# Editing a minibinder against an ArsR-type protein

The target is a bacterial HTH arsR-type domain-containing protein.

Target sequence: MTSCCSSKPAPKIKDLDALTKVYASLADPTRLRILALLRDGEICVCHLHASLDVPQPTASRHLAYLRKAGLVDARRQGIWMHYHLTPQDNPVVAAVVAASLHALSHTEASVKDERRLQVARKAS

Starting binder: EVDLEEVMIRALEEMEKEEGYDDVLAMEVFQAFMWLIEQLRKKDKRENFTLEELLEEFAEYFDPEDYDEEFLESMKRFLRRMEELARREAKHQ

Predicted structure:
């Protein structure tokens, strides 16, 4: 019995804390939905909370969590904040995020959230 | 009566001068309170509510255990500035 075709070693993660923060960020339905909404580009916080159908303080709390984890960044435009996915330099983190986003595209929640996003953008 | 939106904008401007200012975090707090003002306007007269009424409404959505220390500190700084400015403006009215 031989261990055939081992995958190439991933770049070393210096400690498990970084990877743990990524998984902790993914372990919440609202944060997953935020990440899925941001897949196709930048969205302002007002449209995010409307798309999720949650109060804005709830959306803001989760966005702060994701920003600290290094998964989203924000851009200020006047009094508005726009959020986008942070490009991941670490290939292991990038792979975990990409797999999670792929899985989310197969959920009913993603379809409903996207429909609400379209409605929110027309209303503004 | 003080214009709560103007007080909030000025509070944000004063926070921008403080050491340890985090622009993203401050804007997240600012936008959360702007949303609350919109809820109050839908529910009642927009120009007849006070900072206390805003804080009472915020308590329905806020659990400090859900937030980290940086967010809570930014919120406390924002609220402190709002209280100071609202008090100052009320004296000049």
């Amino acid at each position: 019995m031989t261990s055939c075709c081992s995958s190439k070693p991933a770049p070393k993660i210096k400690d498990l804390d970084a990877l743990t923060k990524v998984y902790a960020s993914l372990a919440d339905p609202t944060r997953l939905r935020i990440l899925a909404l941001l897949r196709d580009g930048e969205i302002c916080v007002c449209h995010l909370h409307a798309s999720l159908d949650v109060p804005q303080p709830t959306a803001s709390r989760h966005l702060a969590y994701l920003r600290k984890a290094g998964l989203v960044d924000a851009r200020r435009q006047g009094i508005w904040m726009h959020y986008h996915l942070t490009p991941q330099d670490n290939p292991v983190v990038a792979a975990v995020v990409a797999a999670s986003l792929h899985a989310l595209s197969h959920t009913e929640a993603s379809v409903k959230d996207e429909r609400r996003l379209q409605v929110a953008r027309k209303a503004s | 009566e003080v214009d709560l939106e103007e007080v909030m904008i000025r509070a944000l401007e004063e926070m921008e001068k403080e050491e340890g200012y985090d622009d993203v975090l401050a804007m997240e707090v600012f936008q959360a309170f702007m949303w609350l003002i919109e809820q109050l306007r839908k529910k009642d007269k927009r120009e007849n509510f006070t900072l206390e009424e805003l804080l009472e409404e915020f308590a329905e959505y806020f659990d400090p255990e859900d937030y980290d220390e940086e967010f809570l500190e930014s919120m406390k700084r924002f609220l402190r500035r709002m209280e100071e400015l609202a008090r100052r403006e009320a004296k000049h009215q």

Every structure and every shift in binding described here comes from computation, not from measurement.

## Step 1: E16->M

What happens when E16, in the binder's first helix, trades its charge for methionine? The variant scores about level with the starting design, which remains the template, the best design so far and the base for the next edit. The start has no reliably modelled position on the target, and M16 only grazes target R76, apparently too little to matter.

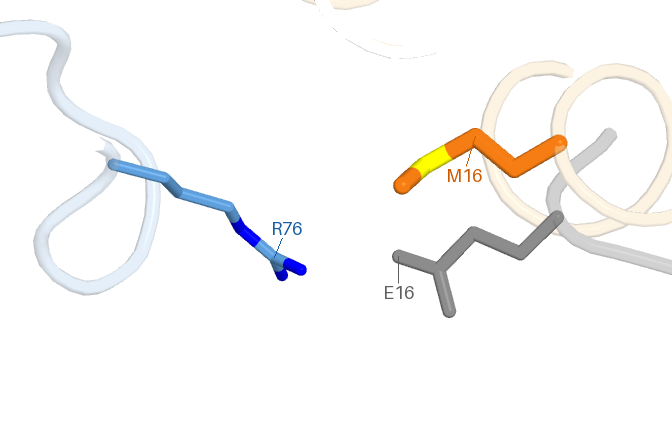
E16->M beside target R76, with the old side chain in gray, the new one in orange and the target in blue. Each close-up shows one of several predicted models, with close polar atoms joined by dashes; a bond that most other predictions lack is treated as absent in the text.

## Step 2: D22->N and F30->E

How does the binder fare with asparagine for loop residue D22 and glutamate for F30 in helix 2? It scores below the template. One edit removes a negative charge and the other puts one in place of an aromatic ring. Neither design settles into a clear pose, so contacts offer no explanation, and the two effects cannot be separated.

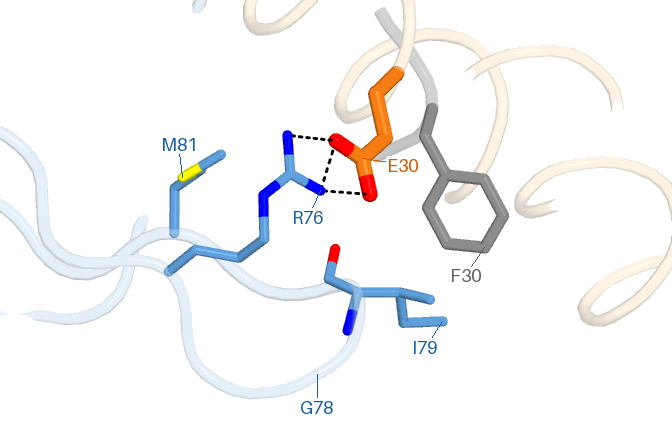
F30->E with target R76, G78, I79 and M81.

## Step 3: Q31->L

What does leucine do in place of the binder's Q31, in helix 2? Predicted affinity increases, and this variant becomes the template. The binder now has a discernible pose, with L31 resting against target V45. A hydrocarbon side chain probably suits that valine better than glutamine, whose amide is costly to pull out of water.

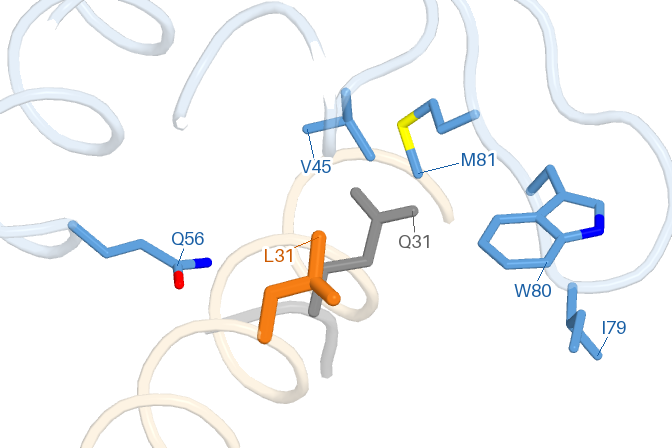
Q31->L among target V45, Q56, I79, W80 and M81.

## Step 4: L12->S

Suppose L12, in the binder's first helix, shrinks to serine: what follows? The edit is computed to be unfavorable. L12 only brushes target R76, yet with serine the binder's placement becomes uncertain. So faint a contact hardly explains the result, and the leucine may instead help hold the binder's own helices together.

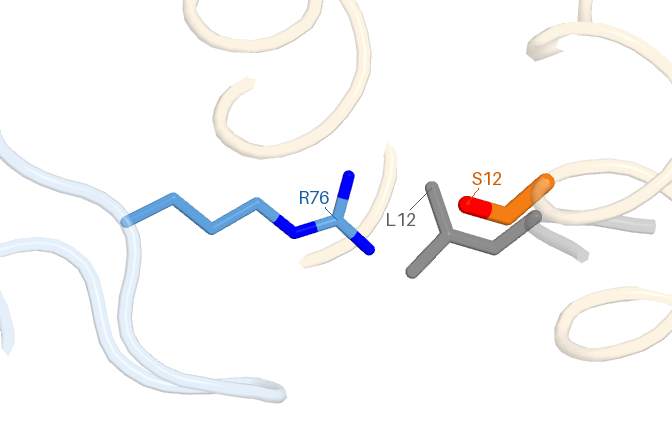
L12->S near target R76.

## Step 5: W35->N

What if W35, in binder helix 2, becomes asparagine? Predicted affinity decreases sharply. The tryptophan lies across target P55, Q56 and P57, whereas the variant finds no dependable pose. Proline rings make good partners for a broad aromatic face, and a small polar amide is unlikely to cover the same surface.

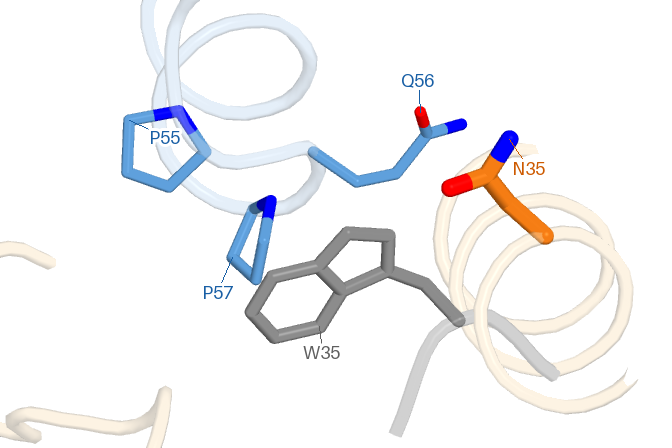
W35->N with target P55, Q56 and P57.

## Step 6: D22->G

How does glycine compare with aspartate at binder loop position 22? It scores far below the template. D22 forms a salt bridge with target R67, and without its side chain no clear pose emerges. The missing charge pair is a likely cause, though glycine may also loosen the loop.

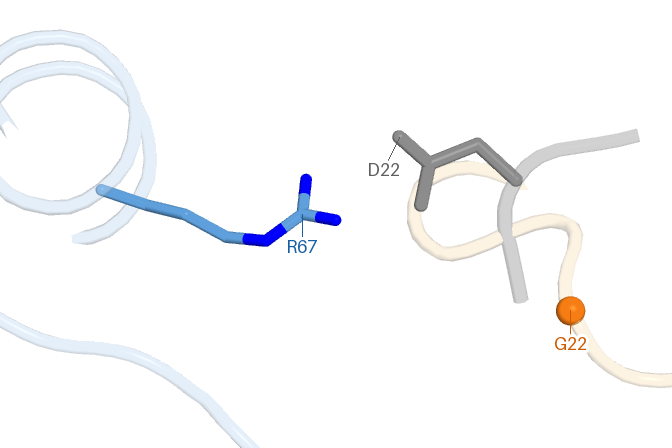
D22->G beside target R67, with the variant laid onto the template's pose.

## Step 7: V24->P

What comes of putting proline at V24, near the start of binder helix 2? This edit is computed to be strongly unfavorable. The valine nestles against target R67, A74 and M81, while the proline variant cannot be placed with confidence. Proline restricts the backbone and lacks an amide hydrogen, so it may distort the helix start as well as spoil the fit.

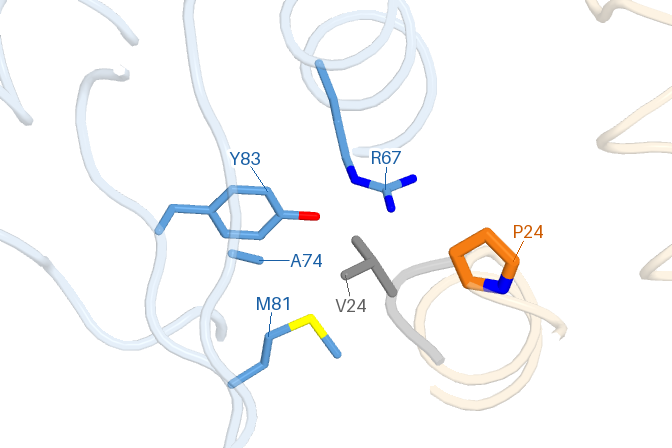
V24->P laid onto the template's pose, with target R67, A74, M81 and Y83.

## Step 8: A32->I

What happens when A32, in binder helix 2, grows into isoleucine? The variant scores above the template and takes its place, carrying L31 along. Alanine scarcely reaches target Q56, but isoleucine presses against target P57 and S60. The larger nonpolar side chain seems to fill space that a methyl group leaves empty.

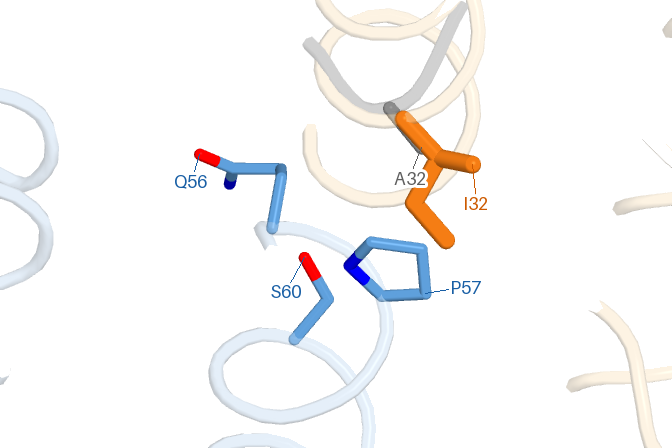
A32->I with target Q56, P57 and S60.

## Step 9: E16->W and D22->W

How do two tryptophans perform, one replacing E16 in binder helix 1 and one replacing D22 in the following loop? Together they score far below the template. E16 and D22 form salt bridges with target R76 and R67, respectively. W16 instead touches target G78 and I79 and hydrogen-bonds to the G78 backbone, while W22 leans on target I79 and M81.

Elsewhere, binder E70 picks up target R67, but binder Y67 loses its hydrogen bond to the backbone of target P57. The new packing apparently cannot repay the lost polar contacts, although neither edit can be blamed alone.

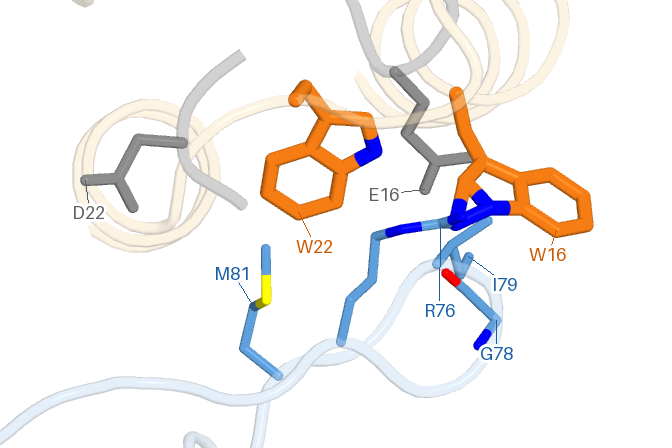
D22->W and E16->W with target R76, G78, I79 and M81, the old binder laid onto the new pose.

## Step 10: E28->A

What is the effect of trimming E28, in binder helix 2, to alanine? There is a large decrease in predicted affinity. The glutamate both packs against and hydrogen-bonds to target S60 and Y83, and the alanine variant has no well-defined pose. Since alanine is comfortable in helices, the likelier cause is the loss of a carboxylate able to engage these hydroxyl-bearing residues.

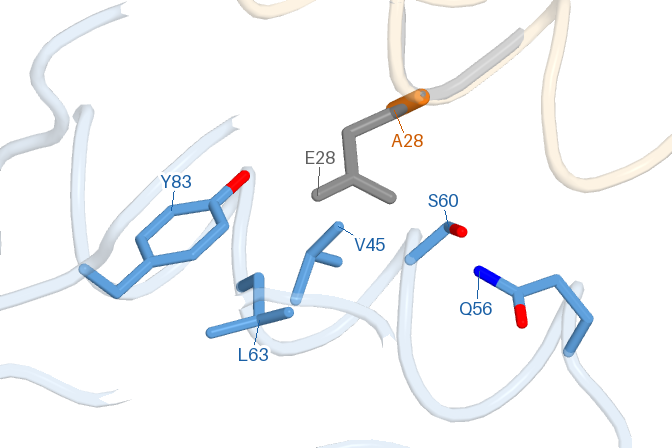
E28->A laid onto the template's pose, with target V45, Q56, S60, L63 and Y83.

## Step 11: L31->V

Where does valine stand relative to leucine at position 31 of binder helix 2? Predicted affinity is essentially unchanged, and the template keeps L31. Either side chain contacts target V45 and Q56, suggesting that this nonpolar site allows some variation in size. Nearby polar contacts reshuffle: target R67 pairs with binder E28 instead of D22, and E28 lets go of target S60.

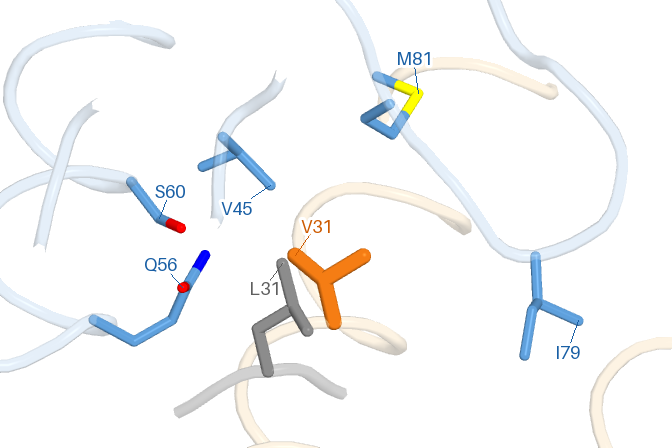
L31->V among target V45, Q56, S60, I79 and M81.

## Step 12: D66->E

What does one more methylene do at D66, in the loop between binder helices 3 and 4? The edit is computed to be favorable and joins the template. Aspartate merely lies against target R61, whereas glutamate keeps that contact and adds a salt bridge, presumably because it reaches farther. Binder D23 also gains a salt bridge with target R76 and a contact with target M81, which may contribute.

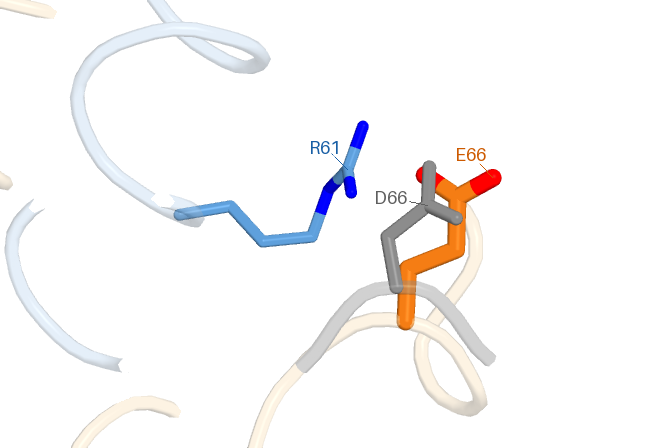
D66->E beside target R61.

## Step 13: Y67->F

What if the binder's Y67, in the same loop, loses its hydroxyl to become phenylalanine? Predicted affinity decreases steeply. The ring still meets target R61, but the hydrogen bond to the backbone of target P57 is gone. Farther off, binder V24 parts from target Y83 and binder E28 from target H49. The hydroxyl may therefore help set the position of the whole binder.

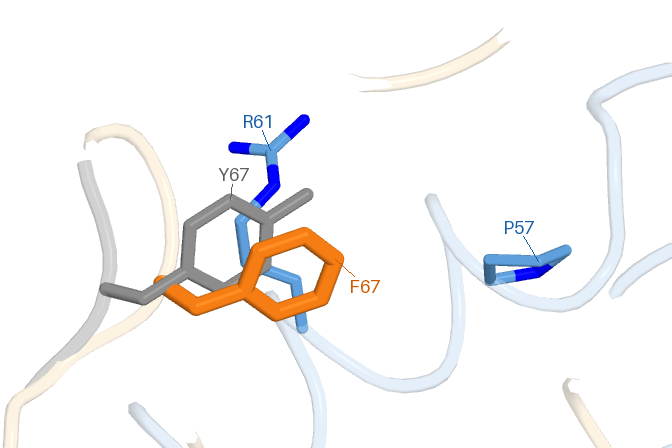
Y67->F with target P57 and R61.

## Step 14: F71->Y

How does the reverse swap play out at F71, in binder helix 4? Tyrosine scores below the template. It preserves the packing against target S60 and A64 and adds a hydrogen bond to S60. However, binder D23 loses target R76 and M81, and binder L31 loses target Q56. Accommodating the hydroxyl may cost more elsewhere than the new bond returns.

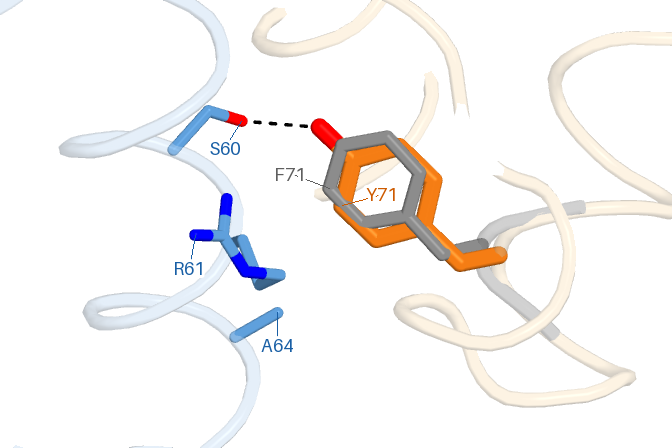
F71->Y with target S60, R61 and A64.

## Step 15: Y67->K

What does lysine bring to binder loop position 67? The edit is computed to be highly unfavorable. Tyrosine bonds to the backbone of target P57 and lies against target R61, while lysine makes no lasting contact with the target. Its positive charge may be unwelcome beside the arginine. Together with the phenylalanine result, this suggests that the site prefers a ring that presents a hydroxyl.

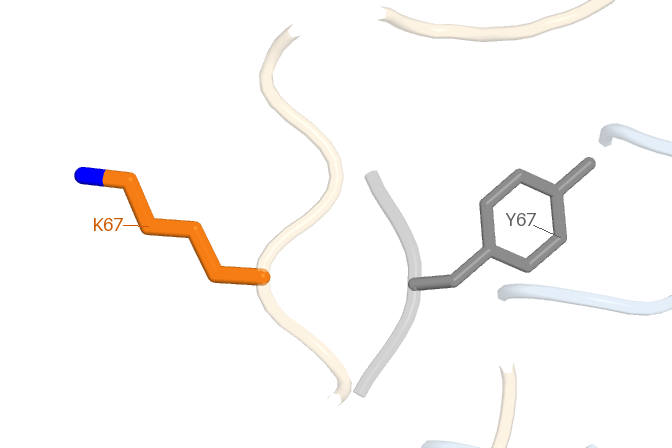
Y67->K with the old binder laid onto the new pose and no target residue near enough to draw.

## Step 16: M34->Y

What happens with tyrosine in place of M34, in binder helix 2? The variant scores far below the template. Methionine has no consistent partner on the target, and tyrosine reaches target I79. Meanwhile, binder D22 cedes its salt bridge with target R67 to binder E28, and binder D23 and V24 lose target M81 and Y83, respectively. The rearrangement may outweigh the added packing.

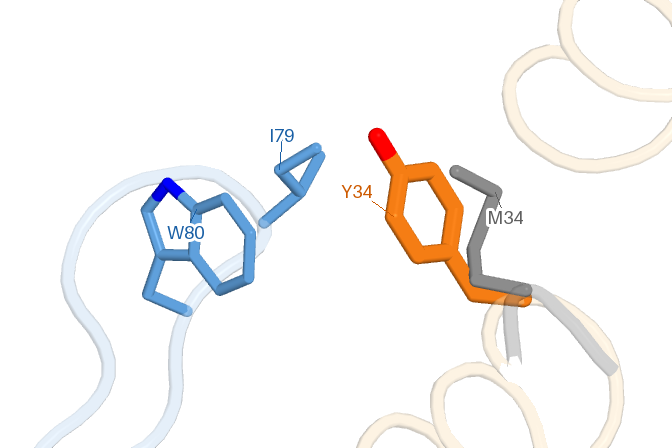
M34->Y near target I79 and W80, the old binder laid onto the new pose.

## Step 17: L31->N

How does asparagine, similar in size but polar, compare with L31 in binder helix 2? Predicted affinity decreases greatly. Leucine contacts target V45 and Q56. Asparagine touches target V45 and W80, hydrogen-bonds to the backbone of target I79 and M81, and bonds to target Q56 through its own backbone.

These additions do not explain the outcome, though contacts are lost elsewhere, including that of binder E28 with target H49. With leucine and valine about equal, and glutamine and asparagine each behind leucine, the simplest inference is that position 31 favors a nonpolar side chain.

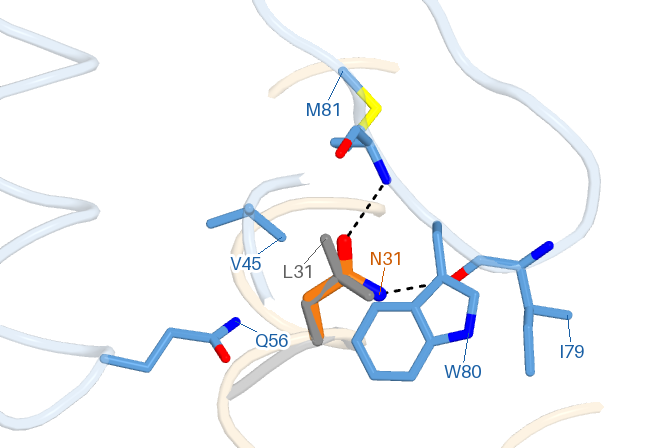
L31->N among target V45, Q56, I79, W80 and M81, the old binder laid onto the new pose.

## Step 18: D22->Q

What results when the binder's loop residue D22 becomes glutamine? The design scores far below the template. The salt bridge to target R67 disappears, and the neutral amide finds no stable partner on the target. Because glycine and glutamine both fare poorly here, loss of charge is a more plausible common cause than loop flexibility.

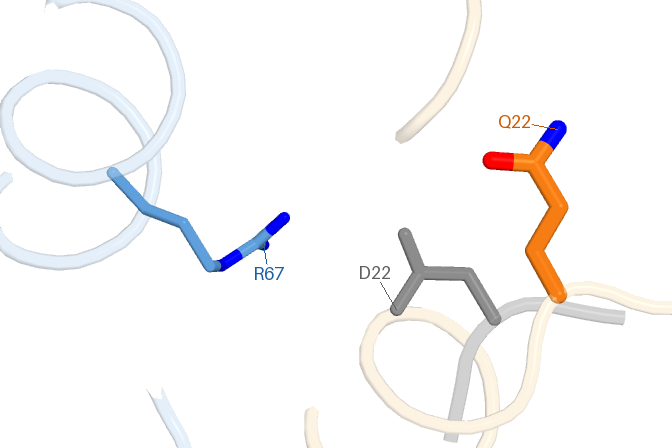
D22->Q beside target R67.

## Step 19: M27->D and M34->Y

What if M27 becomes aspartate and M34 becomes tyrosine, both in binder helix 2? Predicted affinity increases, and both edits enter the template. M27 contacts only target M81, while D27 keeps that contact and forms salt bridges with target R67 and R76. Y34 again reaches target I79, where M34 has no steady partner.

The binder shifts on the target. Its D22 switches from target R67 to K68, its V24 gains target A64 and K68, and its D23 releases target R76 and M81. Since M34->Y alone is computed to be strongly unfavorable, M27->D makes the difference, probably by placing a negative charge between two arginines. Whether Y34 helps once D27 is present remains untested.

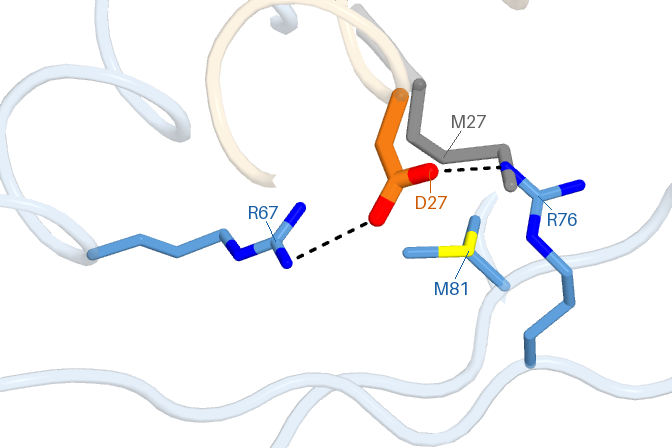
M27->D with target R67, R76 and M81, the old binder laid onto the new pose.

## The resulting design: Q31->L, A32->I, D66->E, M27->D and M34->Y

The best design overall carries these five edits. It scores far above the start, and its interface is modelled with confidence.

Final binder: EVDLEEVMIRALEEMEKEEGYDDVLADEVFLIFYWLIEQLRKKDKRENFTLEELLEEFAEYFDPEEYDEEFLESMKRFLRRMEELARREAKHQ

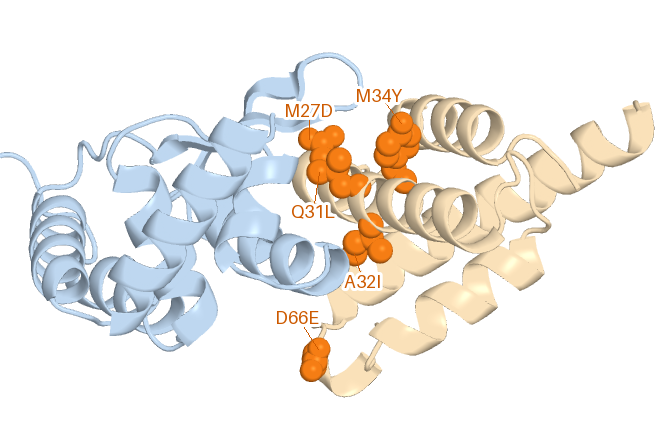
The whole final complex, with the target in pale blue, the binder in pale orange and the side chains that differ from the start as orange spheres.

## What this target wants from a binder

The predictions favor an interface built around binder helix 2. It presents leucine or valine at position 31 to target V45, isoleucine at 32 to target P57 and S60, and tryptophan at 35 to the target stretch from P55 to P57. Valine at 24 adds packing, and glutamate at 28 hydrogen-bonds to target S60 and Y83.

They also favor acidic side chains within reach of the target's basic ones: binder D27 for target R67 and R76, binder D22 for target R67 or K68 depending on the pose, and binder E66 for target R61. Among the binder's aromatics, position 67 does best as tyrosine, bonding to the backbone of target P57, and position 71 as phenylalanine, against target R61 and A64.

The predictions disfavor removing the binder's charge at 22 or 28, polar amides at 31 or 35, proline at 24, serine at 12, and tyrosine at 34 without aspartate at 27. An added hydrogen bond or a larger ring does not by itself raise predicted affinity, so each new contact has to be weighed against what the rest of the interface gives up.